The target is a HAD superfamily phosphoglycolate phosphatase from Goodfellowiella coeruleoviolacea.

Target sequence: MKLVELLADKRAVLFDFDGPVCDVFAGLRASDIAADLVALLRRLDVEMTPVLAAERDPMAVLRFAATAEPAVTRAVEDALCAAELAAVDMARPTRGGVETVLACLAAGKVAAVVSNNSAAAVHRYLDSHDLTGTVWPVVGRPYAEPDRMKPSPEPLERTLAQLPVAAGEAVLIGVCRSRWKTASGGLNWVPVPRTRRHIGQS

Starting nanobody, numbered sequentially along the chain: QVQLQESGGGLVQAGGSLRLSCAVSGISFSSLNNYWYRQAPGKQRELVAIITPFGSIGYADSAKGRFTISRDNTKNTVYLQMDNLKPEDTAVYYCNALGPKGDYWGQGTQVTVSS

Co-folded model of the target and the binder:
């Protein structure tokens, strides 16, 4: 049974980007980016704690920056956006990732992306894989407002508001837990639930 | 006017070293991701290395351990140090810069590695 047949009653498929589509940080490691963002915070005279200095997740560094002055948040956001643009050029395609997107489109479904990565990075990857203008909408991280990215329900709400489908007619594909990675040819299949607080960790 | 000017290409014997330079003008250097690409005759252009304005670095598998990308903000210049060169490294090497408004390309510099 093909994945598209498993989704037969769904009209929209919402893809997480990092995981189901590609390994974004395969060639430009997230921990190295995090270290560079921490170094940026030092240059901006932000007080260092041992926890912050050892942070390996760029998103966590950005969330920390959002507790500081807005100029600090914007500087870290801009640096992360630049790093994500570079990272997608070295990303490792997920086996079956683009193929699944294409199969959904060929079956007449909407294929959208909902990601904590910047929309510009997502668009750059899609463009380099000949998906320009076919995947829509692309909902990335809100600029310099990391509290509004996943696990907040807001990215999924904004995506669904743009689609002419009911929430029950949509499904989110994300890599939330390792036990879900192999159930759909290496992609996690998660129906879009009625309560938005539980939609899609990536 | 944004310009990327490659230099440092040439002919070198296998096992040798070469340092490519890419001088960037007409745009703020501090906001650019910089890339080296190469294209051998009859082959598709391939990514060699990436450096972000904040110092994060990535290498293609073919470059790891032999090539080093770097940047000098005081000279607005990106470098590619190529060591232990092999005949299969023969290609035109292109500098690319990616900023907030899009990609900029140099014209390329020829690298030829003889047996």

All structures and binding outcomes here are predictions from models of the complex, not measurements.

What do L32->Y and N34->M, both in the binder's CDR1, do to the starting design?

Result: The pair is predicted to stabilize the complex and becomes the running best. Neither position holds a steady contact before or after, but binder F54 gains packing against target L40. The benefit may be indirect, through loop shape, and cannot be assigned to either change.

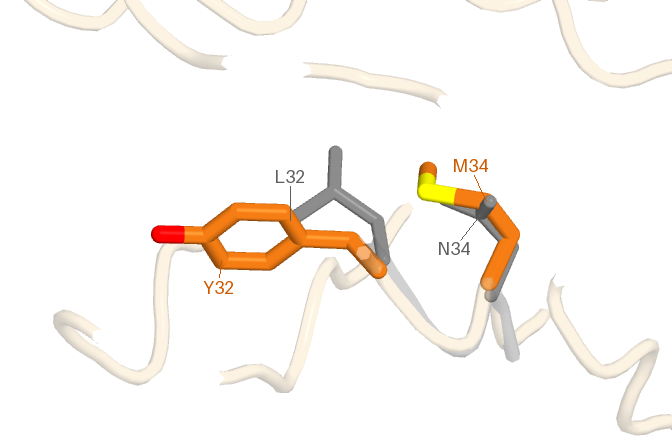
L32->Y and N34->M have no target residue near enough to draw; close-ups show old side chains in gray, new ones in orange and target residues in blue. Each close-up shows one of several predicted models, with close polar atoms joined by dashes; the text goes by what most predictions agree on, which may be fewer bonds.

How does the running best respond to P53->T in CDR2?

Result: Predicted affinity decreases sharply. Proline rests against target A82, whereas threonine only grazes it. Proline also restricts the backbone, so its ring may help shape this loop.

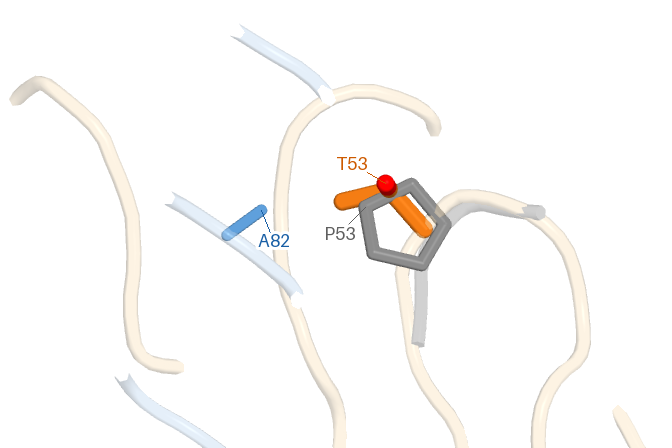
P53->T beside target A82.

What happens with G58->N in CDR2?

Result: This mutant is expected to be a much weaker binder. Glycine lightly touches target G27, L28 and M90, and with asparagine the model finds no reliable binding position. The space may be too tight for this side chain.

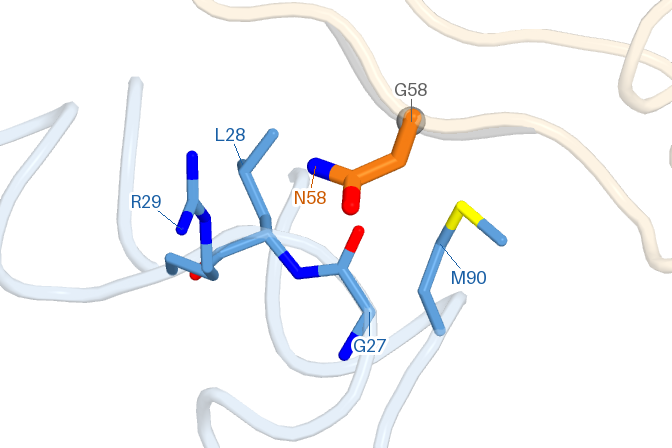
G58->N, laid onto the earlier design's pose, with target G27, L28, R29 and M90.

What is the effect of F54->E in CDR2?

Result: The modelled interaction gets far weaker, and the binder's placement becomes uncertain. The phenylalanine ring lies against target D36, L40 and A79. Glutamate probably fails to replace that broad nonpolar surface, and it would bring a negative charge near the acidic D36.

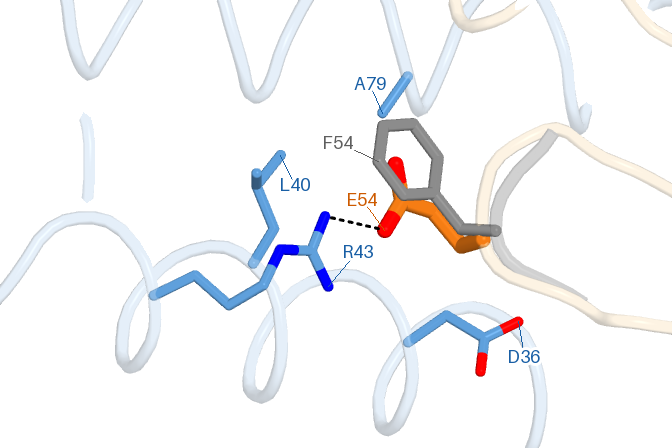
F54->E among target D36, L40, R43 and A79.

How does Y35->N, next to CDR1, fare?

Result: It is predicted to destabilize the complex. Tyrosine both packs against and hydrogen-bonds to target D89, while the shorter asparagine keeps no steady contact. Binder Y37 picks up a hydrogen bond to D89, and binder T52 and F54 gain packing on target L28 and R43. These gains apparently fall short, as binder P53 loses its packing on target A82, and binder S56 loses both its packing on target L28 and its backbone bond to target D36.

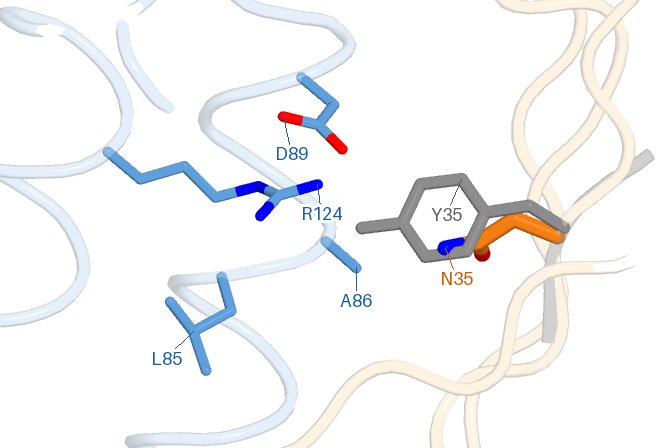
Y35->N with target L85, A86, D89 and R124.

What follows from D103->Q in CDR3?

Result: Predicted affinity is essentially unchanged, and the running best stays. Aspartate forms a salt bridge with target R124, which neutral glutamine merely brushes. The charge pair therefore seems to contribute little.

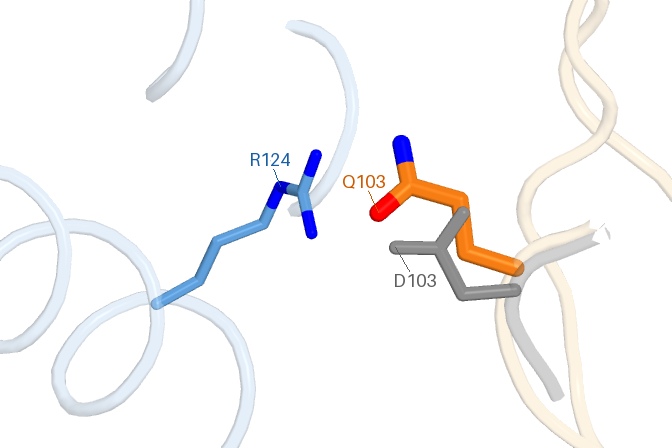
D103->Q beside target R124.

What do G55->P in CDR2 and L98->D in CDR3 do together?

Result: The modelled interaction weakens greatly, leaving no dependable arrangement of the complex. Originally, G55 skims target D36 and L98 packs against target R124. Proline could distort the turn and aspartate removes nonpolar surface, so either might be responsible.

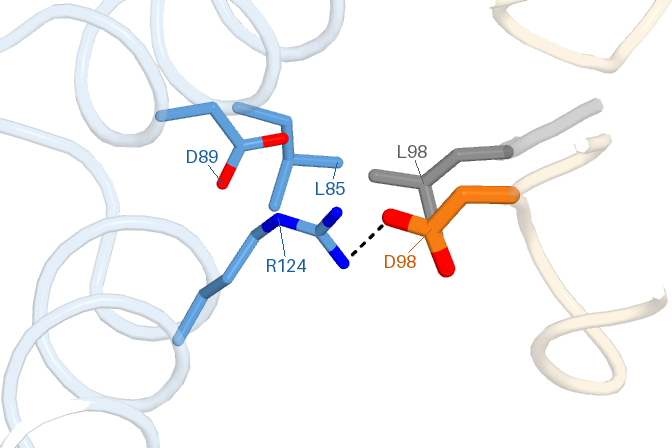
L98->D with target L85, D89 and R124.

How does a mutant with T52->W and Y59->F, both in CDR2, compare?

Result: It is expected to be a far weaker binder. T52 makes slight contact with target L28, A83 and A86, and Y59 with target M90, but the mutant cannot be placed with confidence. Crowding by tryptophan is plausible, although the loss of the tyrosine hydroxyl is not tested separately.

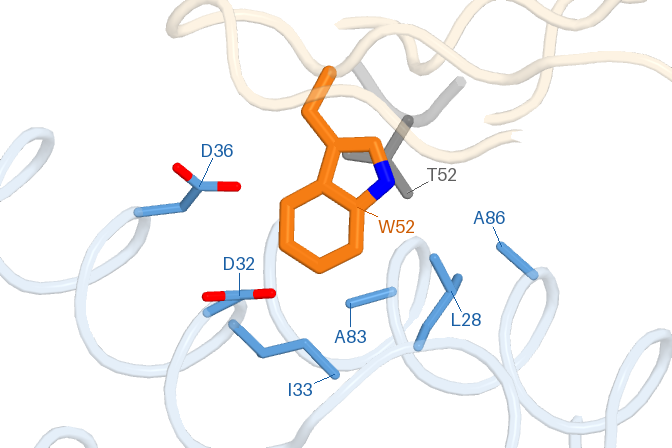
T52->W among target L28, D32, I33, D36, A83 and A86.

What comes of pairing G55->N with I57->L in CDR2?

Result: Predicted affinity drops steeply. Before and after, position 55 just touches target D36, and position 57 just touches target G27 and L28. The contacts do not explain the loss.

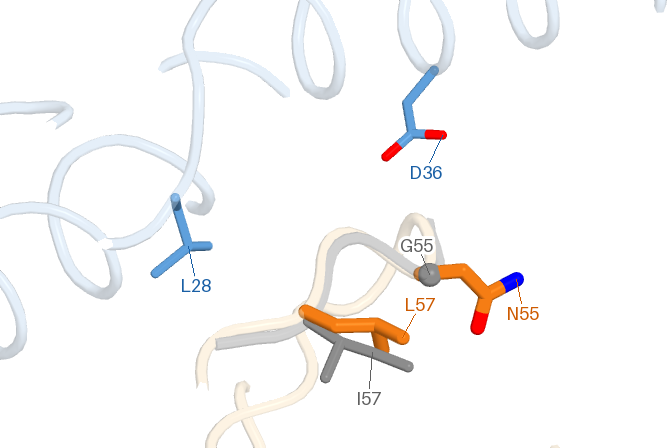
G55->N and I57->L near target L28 and D36.

What does L98->E in CDR3 do on its own?

Result: The change is predicted to destabilize the complex severely. Leucine packs against target R124, and glutamate yields no trustworthy pose. An acid might seem a natural partner for arginine, but the site also includes target L85 and the acidic D89. A preference for nonpolar packing would fit both this mutant and the one containing L98->D.

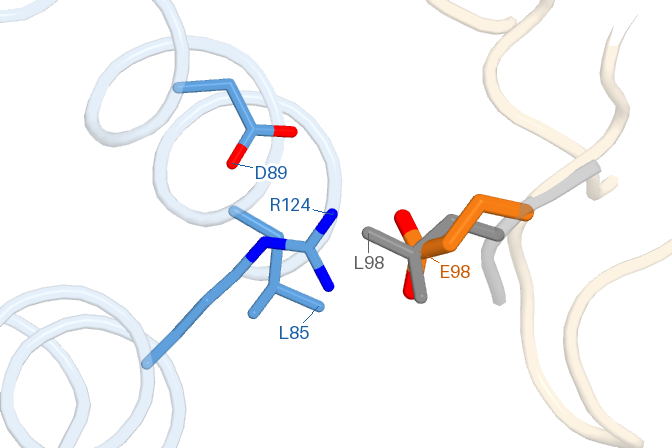
L98->E with target L85, D89 and R124.

How do P53->F and I57->M in CDR2 affect the running best?

Result: The modelled interaction becomes much weaker, with no well-defined placement. The original proline sits against target A82, and the isoleucine brushes target G27 and L28. The outcome agrees with a structural role for proline, though methionine may contribute to the loss.

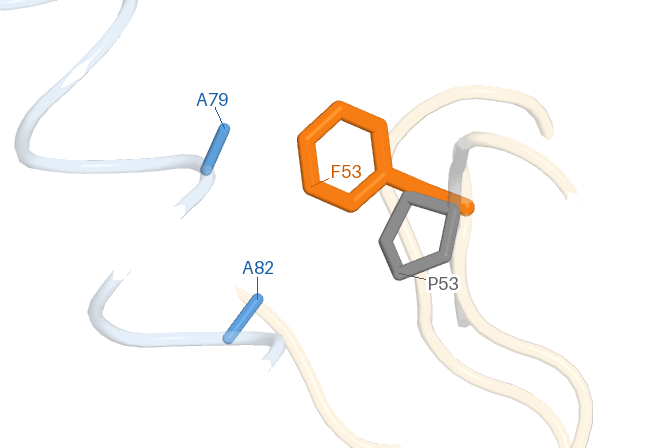
P53->F near target A79 and A82.

What happens when CDR2 takes I50->L and S56->I?

Result: A much weaker binder is expected, and the model settles on no convincing complex. I50 packs against target A86 and M90. S56 packs against target L28 and hydrogen-bonds to target D36 through both backbone and side chain. Isoleucine lacks serine's hydroxyl, and leucine branches differently from isoleucine, so either change could spoil the fit.

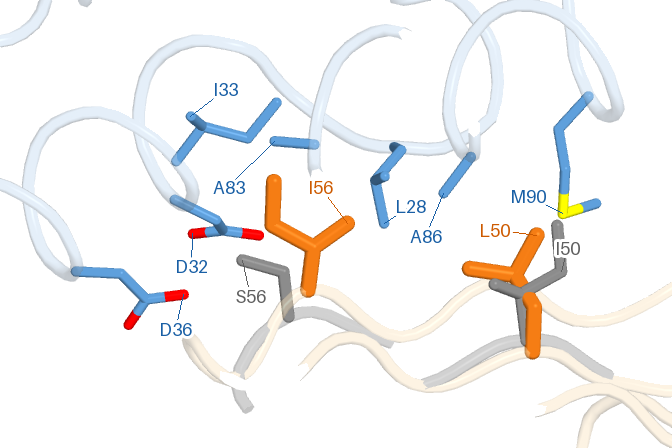
I50->L and S56->I, laid onto the earlier design's pose, with target residues including L28, D36, A86 and M90.

What if S56->I is combined with G55->S, also in CDR2?

Result: Predicted affinity decreases heavily, and the pose is unreliable. The changes replace a glycine that skims target D36 and the serine that hydrogen-bonds to it. Two large losses with S56->I suggest that the hydroxyl matters, but neither mutant isolates it.

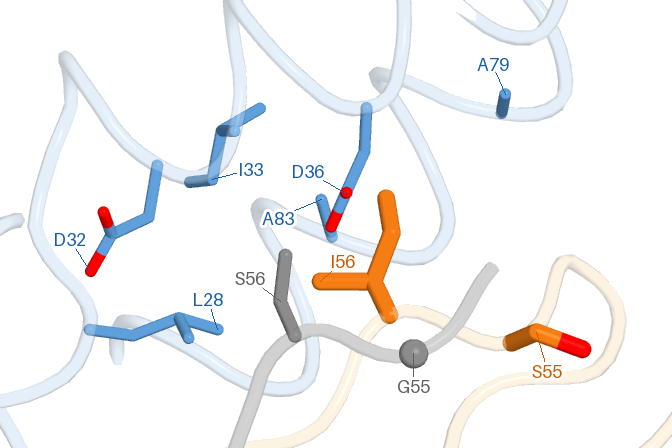
G55->S and S56->I with target residues including L28, D32 and D36.

What is the outcome of G58->V in CDR2?

Result: The complex is predicted to be far less stable, with no credible binding position. Glycine sits close to target G27, L28 and M90. Since nonpolar valine fares as poorly as polar asparagine, size looks like the common problem.

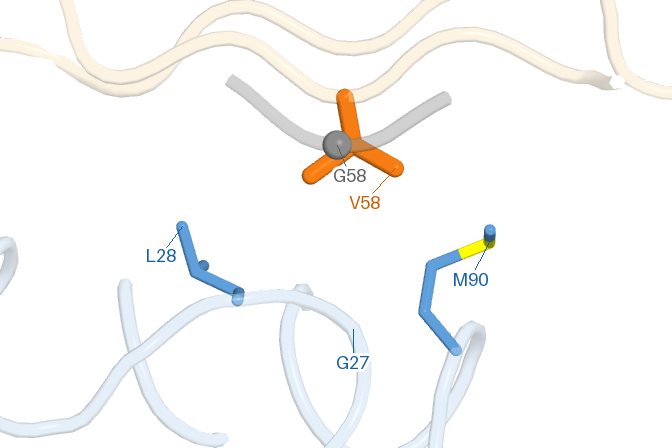
G58->V facing target G27, L28 and M90.

How do T52->I and G58->A in CDR2 perform together?

Result: The modelled interaction stays about as strong, so the changes are not carried forward. Light touches become packing, with I52 against target A83 and A58 against target M90, while binder S56 loses its packing on target L28. At least in this pairing, position 58 appears to have room for a methyl group.

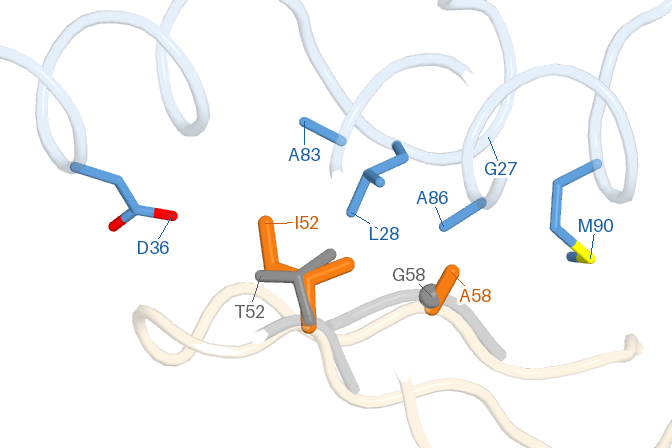
T52->I and G58->A with target G27, L28, D36, A83, A86 and M90.

What do G55->L in CDR2 and D103->A in CDR3 bring?

Result: Predicted affinity falls substantially. Leucine, like glycine, only grazes target D36, and alanine gives up the salt bridge to target R124. CDR2 contacts also shift: binder T52 gains target A82, and binder F54 trades target L40 for D78 and A82. Binder P53 loses its packing on A82, and binder S56 its backbone bond to D36. Because D103->Q is tolerated, G55->L is the likelier cause, though this remains an inference.

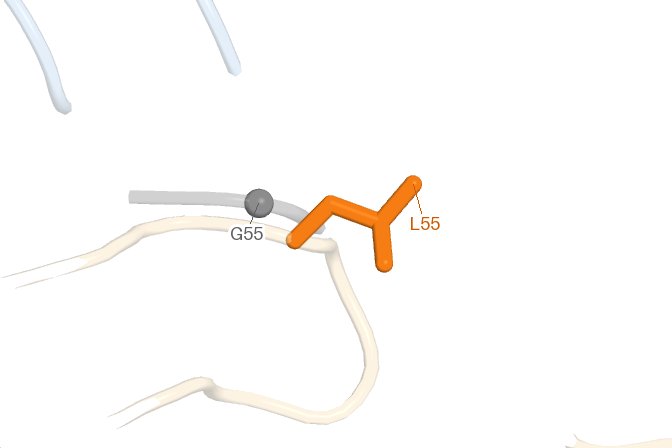
G55->L, with no target residue near enough to draw.

How does G99->N in CDR3 compare with the running best?

Result: This mutant is expected to be a stronger binder and becomes the running best. Glycine has no steady contact, and asparagine only brushes target A82 and L85. Around it, however, binder L98 gains packing on target L85, binder P100 on target C81, and binder F54 on target R43. Binder P53 and S56 lose their packing on target A82 and L28, respectively. Asparagine may favor a CDR3 shape that seats its neighbors against the helix.

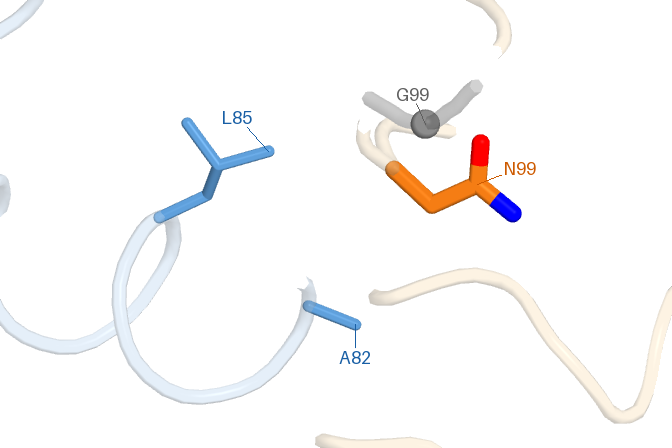
G99->N beside target A82 and L85.

The best design overall carries L32->Y, N34->M and G99->N. Its interface is modelled with confidence, and it is predicted to bind far more strongly than the starting nanobody.

Final sequence: QVQLQESGGGLVQAGGSLRLSCAVSGISFSSYNMYWYRQAPGKQRELVAIITPFGSIGYADSAKGRFTISRDNTKNTVYLQMDNLKPEDTAVYYCNALNPKGDYWGQGTQVTVSS

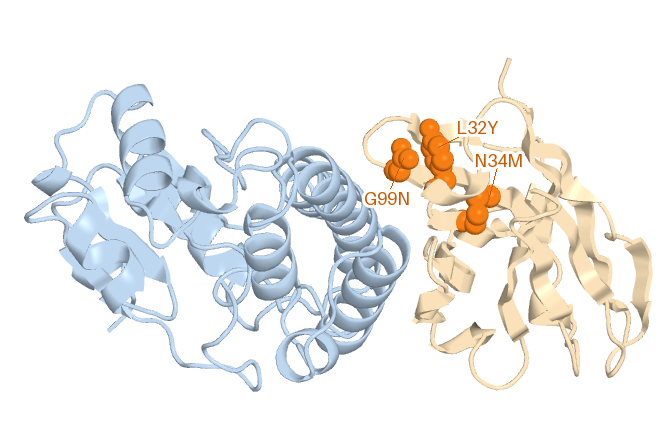
The whole final complex, with the target in pale blue, the binder in pale orange and side chains that differ from the start as orange spheres.

Against this largely helical surface, the predictions favor nonpolar packing with a few well-placed hydrogen bonds. Binder F54 supplies an aromatic ring against target D36, L40 and R43. Binder L47 and I50 cover target M90, with I50 also reaching A86, and binder L98 and P100 together pack against target C81, A82, L85 and R124. The polar anchors are binder Y35 to target D89, binder S56 to target D36, and binder N33 to the backbone of target A82. The salt bridge from binder D103 appears dispensable.

The predictions also favor keeping binder Y32, M34 and N99, which may help indirectly, along with proline at 53 and glycine, or at most alanine, at 58. They argue against acids at binder positions 54 and 98 and against shortening Y35 to asparagine. With less certainty, since these changes come only in pairs, they discourage tryptophan at 52, isoleucine at 56 and replacing the binder's G55.